The target was a cupin from Streptomyces, possibly one domain of a larger protein. Its binding site consisted mostly of loops, with short stretches of strand and helix.

Target sequence: MHVIATTADDVTTTPNATMTALATPSRGSSELSTWHVDMPAGATGPEHSVSREQVWTLTAGSLEVTCGDRTEKVTAGRTLVLPADAPRRIHAPEAFQAYVAMRADGVVTVTGEDGTRVLPWAR

Starting binder, a 120-residue nanobody (VHH): EVQLVESGGGLVQPGGSLRLSCAASGFLFDFAPMSWVRQAPGKGLEWIGRIGFSGKTTYNPSLKSLVTISRDNSKNTLYLQMNSLRAEDTATYYCATSGGYSSIDDFDYWGQGTTVTVSS

The predicted pose of the binder on its target:
Amino acid sequence: MHVIATTADDVTTTPNATMTALATPSRGSSELSTWHVDMPAGATGPEHSVSREQVWTLTAGSLEVTCGDRTEKVTAGRTLVLPADAPRRIHAPEAFQAYVAMRADGVVTVTGEDGTRVLPWAR
Amino acid sequence: EVQLVESGGGLVQPGGSLRLSCAASGFLFDFAPMSWVRQAPGKGLEWIGRIGFSGKTTYNPSLKSLVTISRDNSKNTLYLQMNSLRAEDTATYYCATSGGYSSIDDFDYWGQGTTVTVSS
């Protein structure tokens, strides 16, 4: 068993969010990757899909998730399941925090971009 | 903190070429789409184009034949190549990135700009 301590090297900042890696293969897990997301108010991520299911549990604030024609609001204390390969977009009408879990080998495809990418906070 | 710093501006003759650079820091550049925007004196902002992290580009149709956007992720640097420059291309040129990827005009972070003057 592994007890993992978060360090500054585990933090990744993008223009719209800050991710903190928790349990990932490079940090001692084997099957799952987990991380924390802090997304500021008004931020919107790109439309994307992920090759593995993701589970998002909100601990603060709220998000809106858009899949096709459908937009759902998720508030603190609720859990969102994002199916593999389902295109979605995340928007923060107010700042939110969430924990995310995914199989460690998940990769992202962003609408309008070619190819797949490894998520740095998941590896 | 996010920082974007443009360079490479200056005086150029009509018909000339110029390459602008934008040095980025404080965020994961490799995962961020990047844009160029310009503002001619006394005019509003004009979007030039966008480059995704894969290198895929989208341009303002009116400028597409004049510009090429590229990036070097190993150097955290965005580039704008401009050719066949005209007096109307005189402007301050900005690099920008956004927390909201859904709008090409909605940029959260901007550089200070670099000035290009096209004059004989």

The structures and binding effects described here are plausible, but all were computed and none measured. Numbering runs sequentially along each chain and follows no antibody scheme.

In the starting model, binder residues Phe27, Ala32 and Tyr109 gathered around target Pro15, while Phe31 lay against target Val108, Arg117, Leu119, Pro120 and Trp121. In CDR2, Phe53 and Ser54 hydrogen-bonded to target Glu113. Each mutant was made from and compared with the reference, the best design up to that point, which at first was this starting binder.

Y109R, in CDR3, gave a large predicted loss. The binder's tyrosine had rested against target Pro15, and the arginine mutant could not be placed reliably on the target. Aromatic rings pair well with proline, and a flexible, charged side chain was probably a poor substitute for that flat surface. Tyr109 was kept.

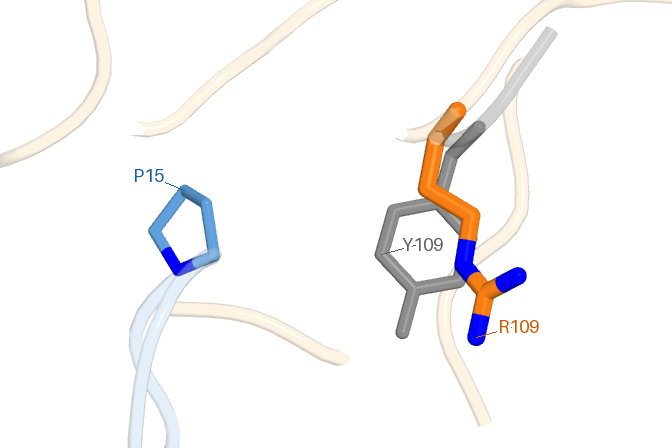
Y109R beside target Pro15, with the old side chain in gray, the new one in orange and the target in blue. Each close-up shows one of several predicted models, with close polar atoms joined by dashes; a bond that most other predictions lack is treated as absent in the text.

The double mutant A32W and F53D was far inferior by the score and was dropped. In the reference, CDR1 Ala32 touched target Pro15, and CDR2 Phe53 lay across target Val110, Glu113 and Arg117. No dependable complex emerged for the mutant. Tryptophan may have crowded the proline, or aspartate may have given up nonpolar contact while bringing a negative charge near Glu113; the two effects could not be separated.

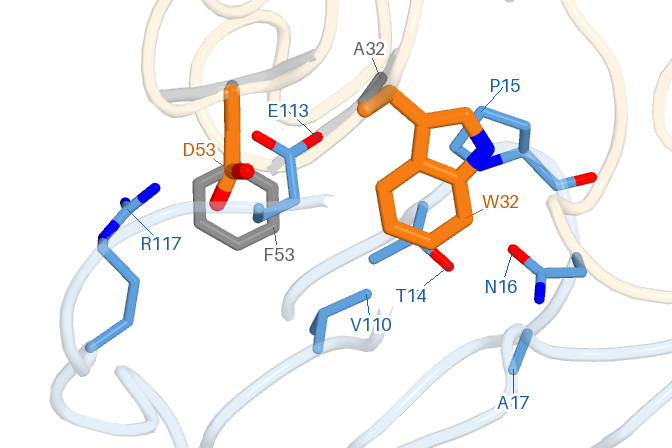
A32W and F53D laid onto the earlier design's pose, with target Pro15, Val110, Glu113 and Arg117.

Combining F27Q and D30Q in CDR1 produced a large predicted loss. Binder Phe27 had covered target Thr14 and Pro15, and the backbone of Asp30 had hydrogen-bonded to target Arg117. With two glutamines, the binding geometry became uncertain. Removal of the ring, the charge or both could have been responsible, and neither mutation was retained.

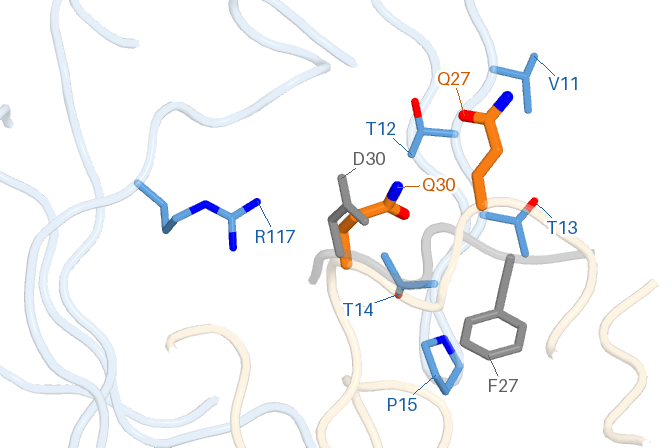
F27Q and D30Q overlaid on the earlier pose, near target Val11 through Pro15 and Arg117.

On its own, D30V was far inferior to the reference by the score. The model no longer settled on a bound arrangement. Since binder Asp30 had bonded to target Arg117 through its backbone, which valine also has, that contact alone did not explain the result. Aspartate may have offered a favorable charge near the arginine or helped shape CDR1.

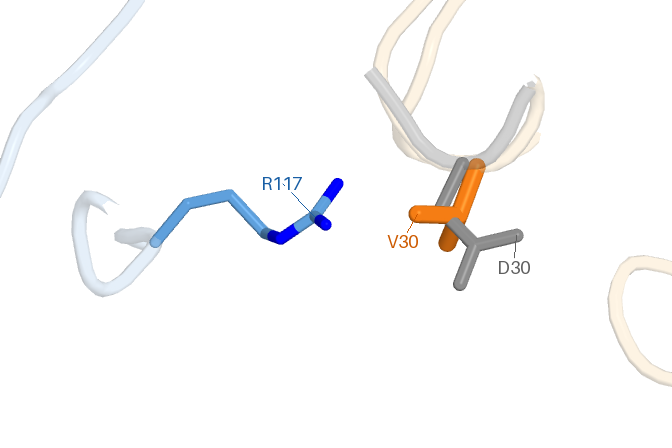
D30V placed on the earlier design's pose, next to target Arg117.

D30F brought a large predicted loss as well, and left the binder without a convincing position on the target. An aromatic ring served no better near target Arg117 than a small branched side chain had. The two single mutants suggested that hydrophobic residues did not suit binder position 30, and aspartate stayed.

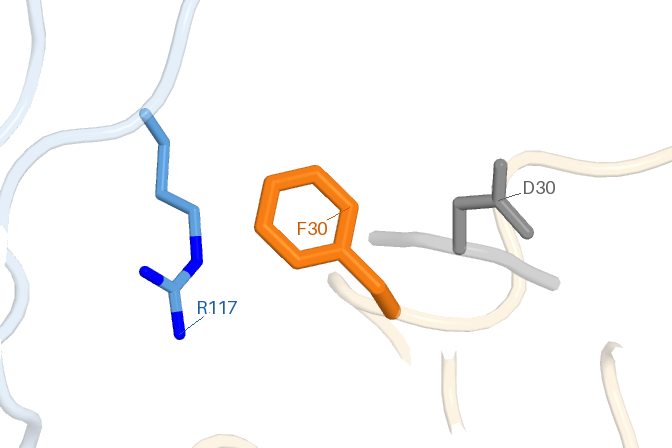
D30F shown with target Arg117.

G52R in CDR2 and T97G in CDR3 were introduced together, and the mutant was far inferior by the score. Binder Gly52 had only grazed target Glu113, as had Thr97 target Pro15. These faint contacts explained little, and the mutant offered no trustworthy complex to inspect. Arginine might have lacked room, or glycine might have loosened the base of CDR3. The reference was unchanged.

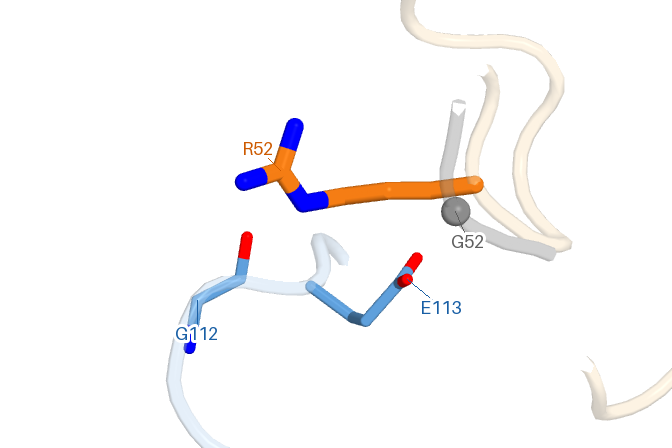
G52R near target Gly112 and Glu113.

G100S, in CDR3, yielded a predicted gain. Where glycine had just brushed target Thr44, serine formed a hydrogen bond to the backbone of target Gly42. Elsewhere, binder Phe27 picked up contact with target Thr13. A small hydroxyl-bearing side chain suits the exposed peptide groups of a loop, which plausibly contributed here. This mutant became the reference.

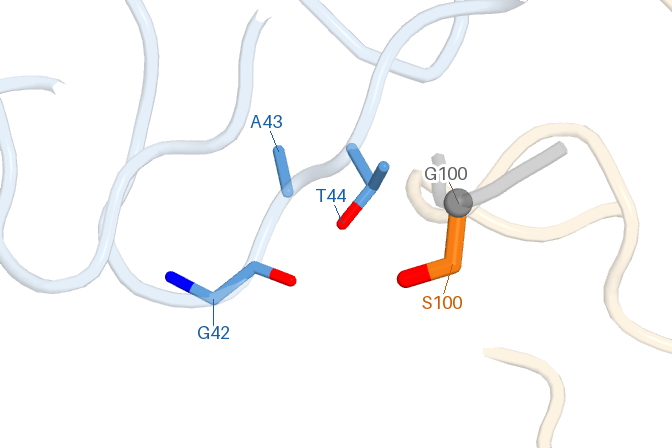
G100S alongside target Gly42, Ala43 and Thr44.

A large predicted loss followed from the CDR3 pair G99D and Y109F. In the new reference, binder Gly99 shared a main-chain hydrogen bond with target Thr44, and Tyr109 still met target Pro15. The mutant's placement was too uncertain to interpret. A carboxylate may have been unfavorable near the target loop's carbonyls, but this pair alone could not distinguish that from removal of the tyrosine hydroxyl. Both mutations were set aside.

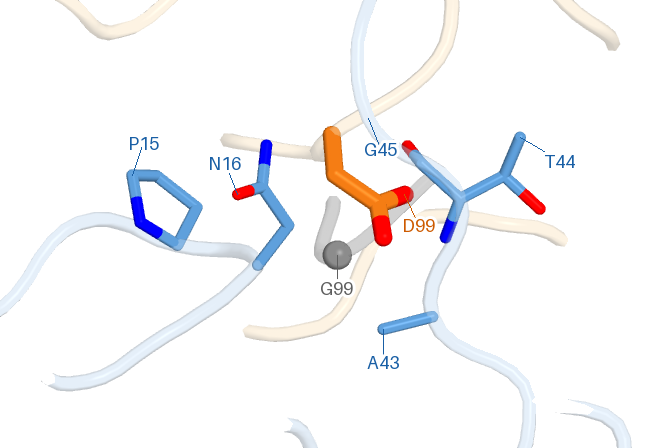
G99D superimposed on the earlier pose, among target Pro15, Asn16, Ala43, Thr44 and Gly45.

G99V with S103T, both in CDR3, proved far inferior by the score and was not carried forward. Binder Ser103 had made no persistent contact with the target, whereas Gly99 had bonded to the backbone of target Thr44. No reliable binding mode was found. Valine branches close to the main chain and could have disturbed that bond, although an effect of threonine on the loop remained possible.

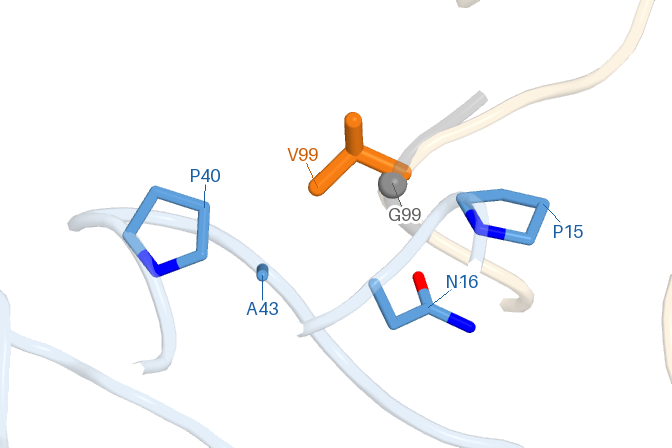
G99V with target Pro15, Asn16, Pro40 and Ala43.

The CDR2 mutation S54F resulted in a predicted loss. Serine had hydrogen-bonded to target Glu113 and to the backbone of Asp114. Phenylalanine kept only the bond from its own backbone to Glu113, while spreading over target Val110 and Gly115 through Arg117. Its binder neighbors also shifted: Phe53 gained a backbone hydrogen bond to target Arg117 but stopped packing against Glu113, and Lys56 exchanged its salt bridge with target Asp114 for contacts with Gly112 and Glu113. The added surface apparently did not repay the lost polar interactions, so Ser54 remained.

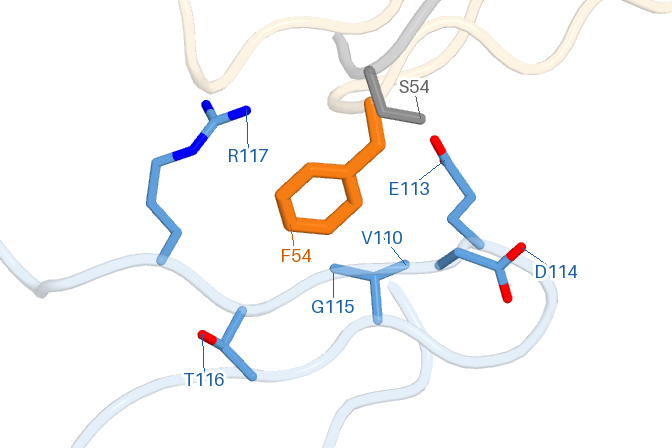
S54F against target Val110 and Glu113 through Arg117.

By the score, G99R in CDR3 was superior, and it became the reference. Arginine preserved the main-chain hydrogen bond with target Thr44, lay along Gly42 and Ala43, and hydrogen-bonded to the backbone of Ala41. Binder position 99 therefore had room for a side chain. Arginine's slender stem and hydrogen-donating tip seemed well matched to a target loop with accessible backbone.

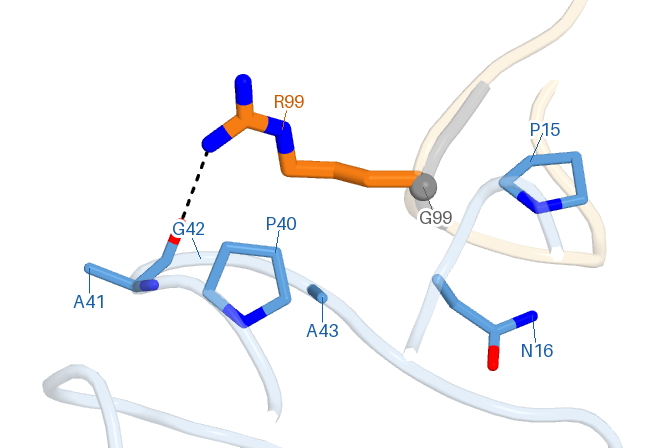
G99R with target Pro15, Asn16 and Pro40 through Ala43.

F53M in CDR2 and S100N in CDR3 together gave a predicted gain. Methionine contacted target Val110, Glu113 and Arg117 just as phenylalanine had, and kept the backbone hydrogen bond to Glu113. Asparagine lost serine's bond to target Gly42 and made only glancing contact with Thr44. These contacts did not account for the improvement. Flexible methionine may have fitted more comfortably, but neither mutation could be credited separately, and both entered the reference.

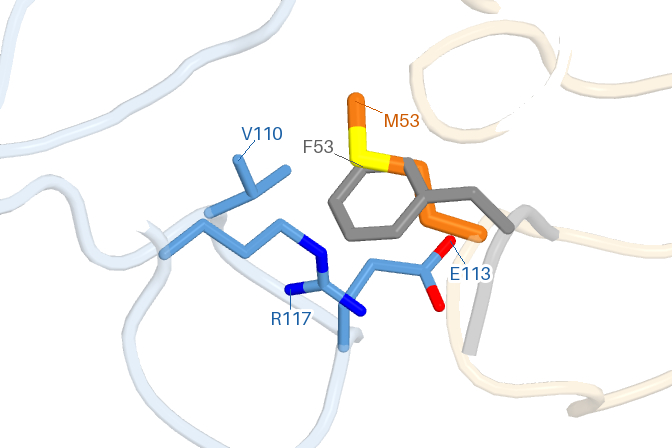
F53M beside target Val110, Glu113 and Arg117.

M53K was far inferior by the score. The mutant had no well-defined position on the target, despite the possibility of pairing lysine with target Glu113. Methionine had also lain against target Val110 and Arg117, so lysine probably brought its charge next to a nonpolar side chain and another positive group. Binder Met53 was retained.

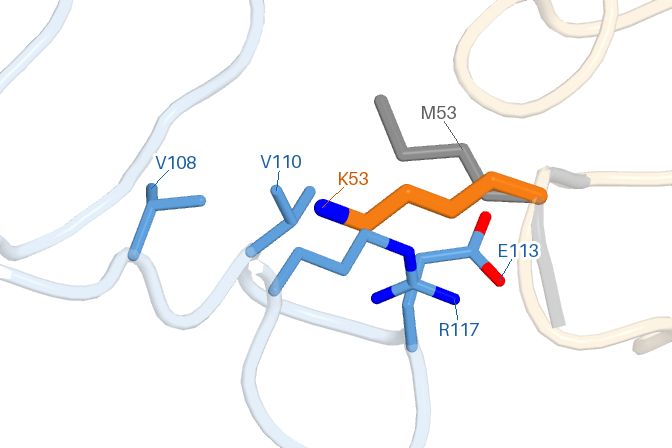
M53K laid onto the earlier pose, with target Val108, Val110, Glu113 and Arg117.

Pairing G26L in CDR1 with R99I in CDR3 led to a large predicted loss. Binder Gly26 had scarcely reached target Thr13, while Arg99 had engaged target Ala41 through Thr44. The mutant complex could not be modelled with confidence. Isoleucine lacks arginine's polar tip and, like valine, branches near the backbone, but leucine might equally have distorted CDR1. The reference stood.

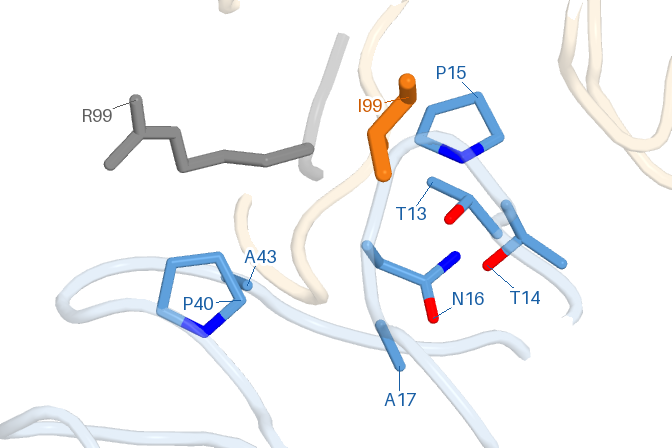
R99I overlaid on the earlier pose, near target Thr13 through Ala17, Pro40 and Ala43.

Y109F alone left the score essentially level and was not adopted. Phenylalanine rested on target Pro15 as tyrosine had, although binder Arg99 lost its hydrogen bond to target Ala41 and its contact with Gly42. The ring thus appeared to matter more than the hydroxyl at this CDR3 position. This also pointed to G99D as the likelier cause of the earlier pair's predicted loss, though the surrounding sequence had since changed.

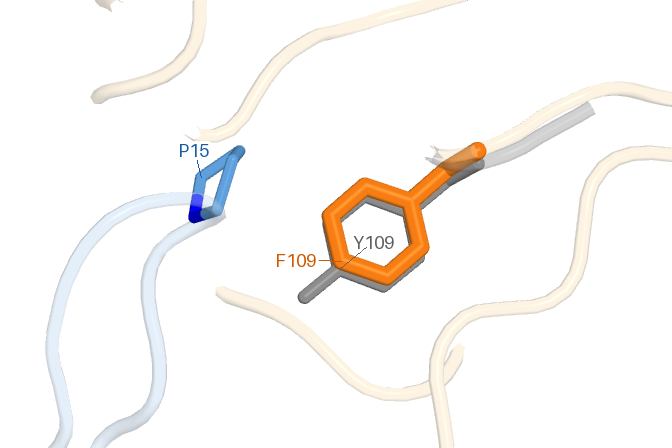
Y109F next to target Pro15.

The best design of the series carried F53M, G99R and G100N relative to the start. It was far superior to the starting binder by the score, and its interface was predicted with confidence.

Final sequence: EVQLVESGGGLVQPGGSLRLSCAASGFLFDFAPMSWVRQAPGKGLEWIGRIGMSGKTTYNPSLKSLVTISRDNSKNTLYLQMNSLRAEDTATYYCATSRNYSSIDDFDYWGQGTTVTVSS

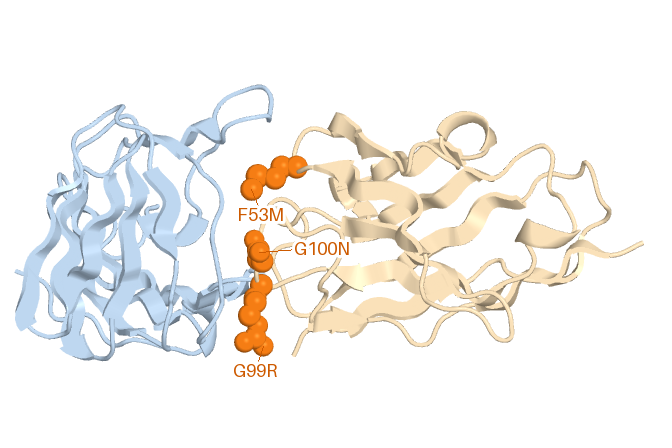
The whole final complex, with the target in pale blue, the binder in pale orange and the side chains that differ from the start as orange spheres.

Overall, the predictions favored a binder that surrounded target Pro15 with aromatic rings at positions 27 and 109, supported by the smaller Ala32 and Thr97. Either tyrosine or phenylalanine served at 109. Binder Leu28 paired with the backbone of target Thr13, Phe31 covered target Arg117, Pro120 and Trp121, and Tyr101 spanned target Thr44 through Pro46, Val110 and Glu113, though these three were never varied. In CDR2, the models preferred an uncharged, hydrophobic residue at 53 and a small hydrogen-bonding one at 54, with Lys56 paired to target Asp114. In CDR3, they favored arginine at 99, reaching along the target's Ala41 to Thr44 loop, and a small polar residue at 100.

The predictions argued against hydrophobic replacements for binder Asp30, lysine at 53, a bulky ring at 54 and arginine at 109. Aspartate at 53 and acidic or beta-branched residues at 99 also looked unfavorable, as did added bulk at 26, 32 and 52, but that evidence came only from double mutants.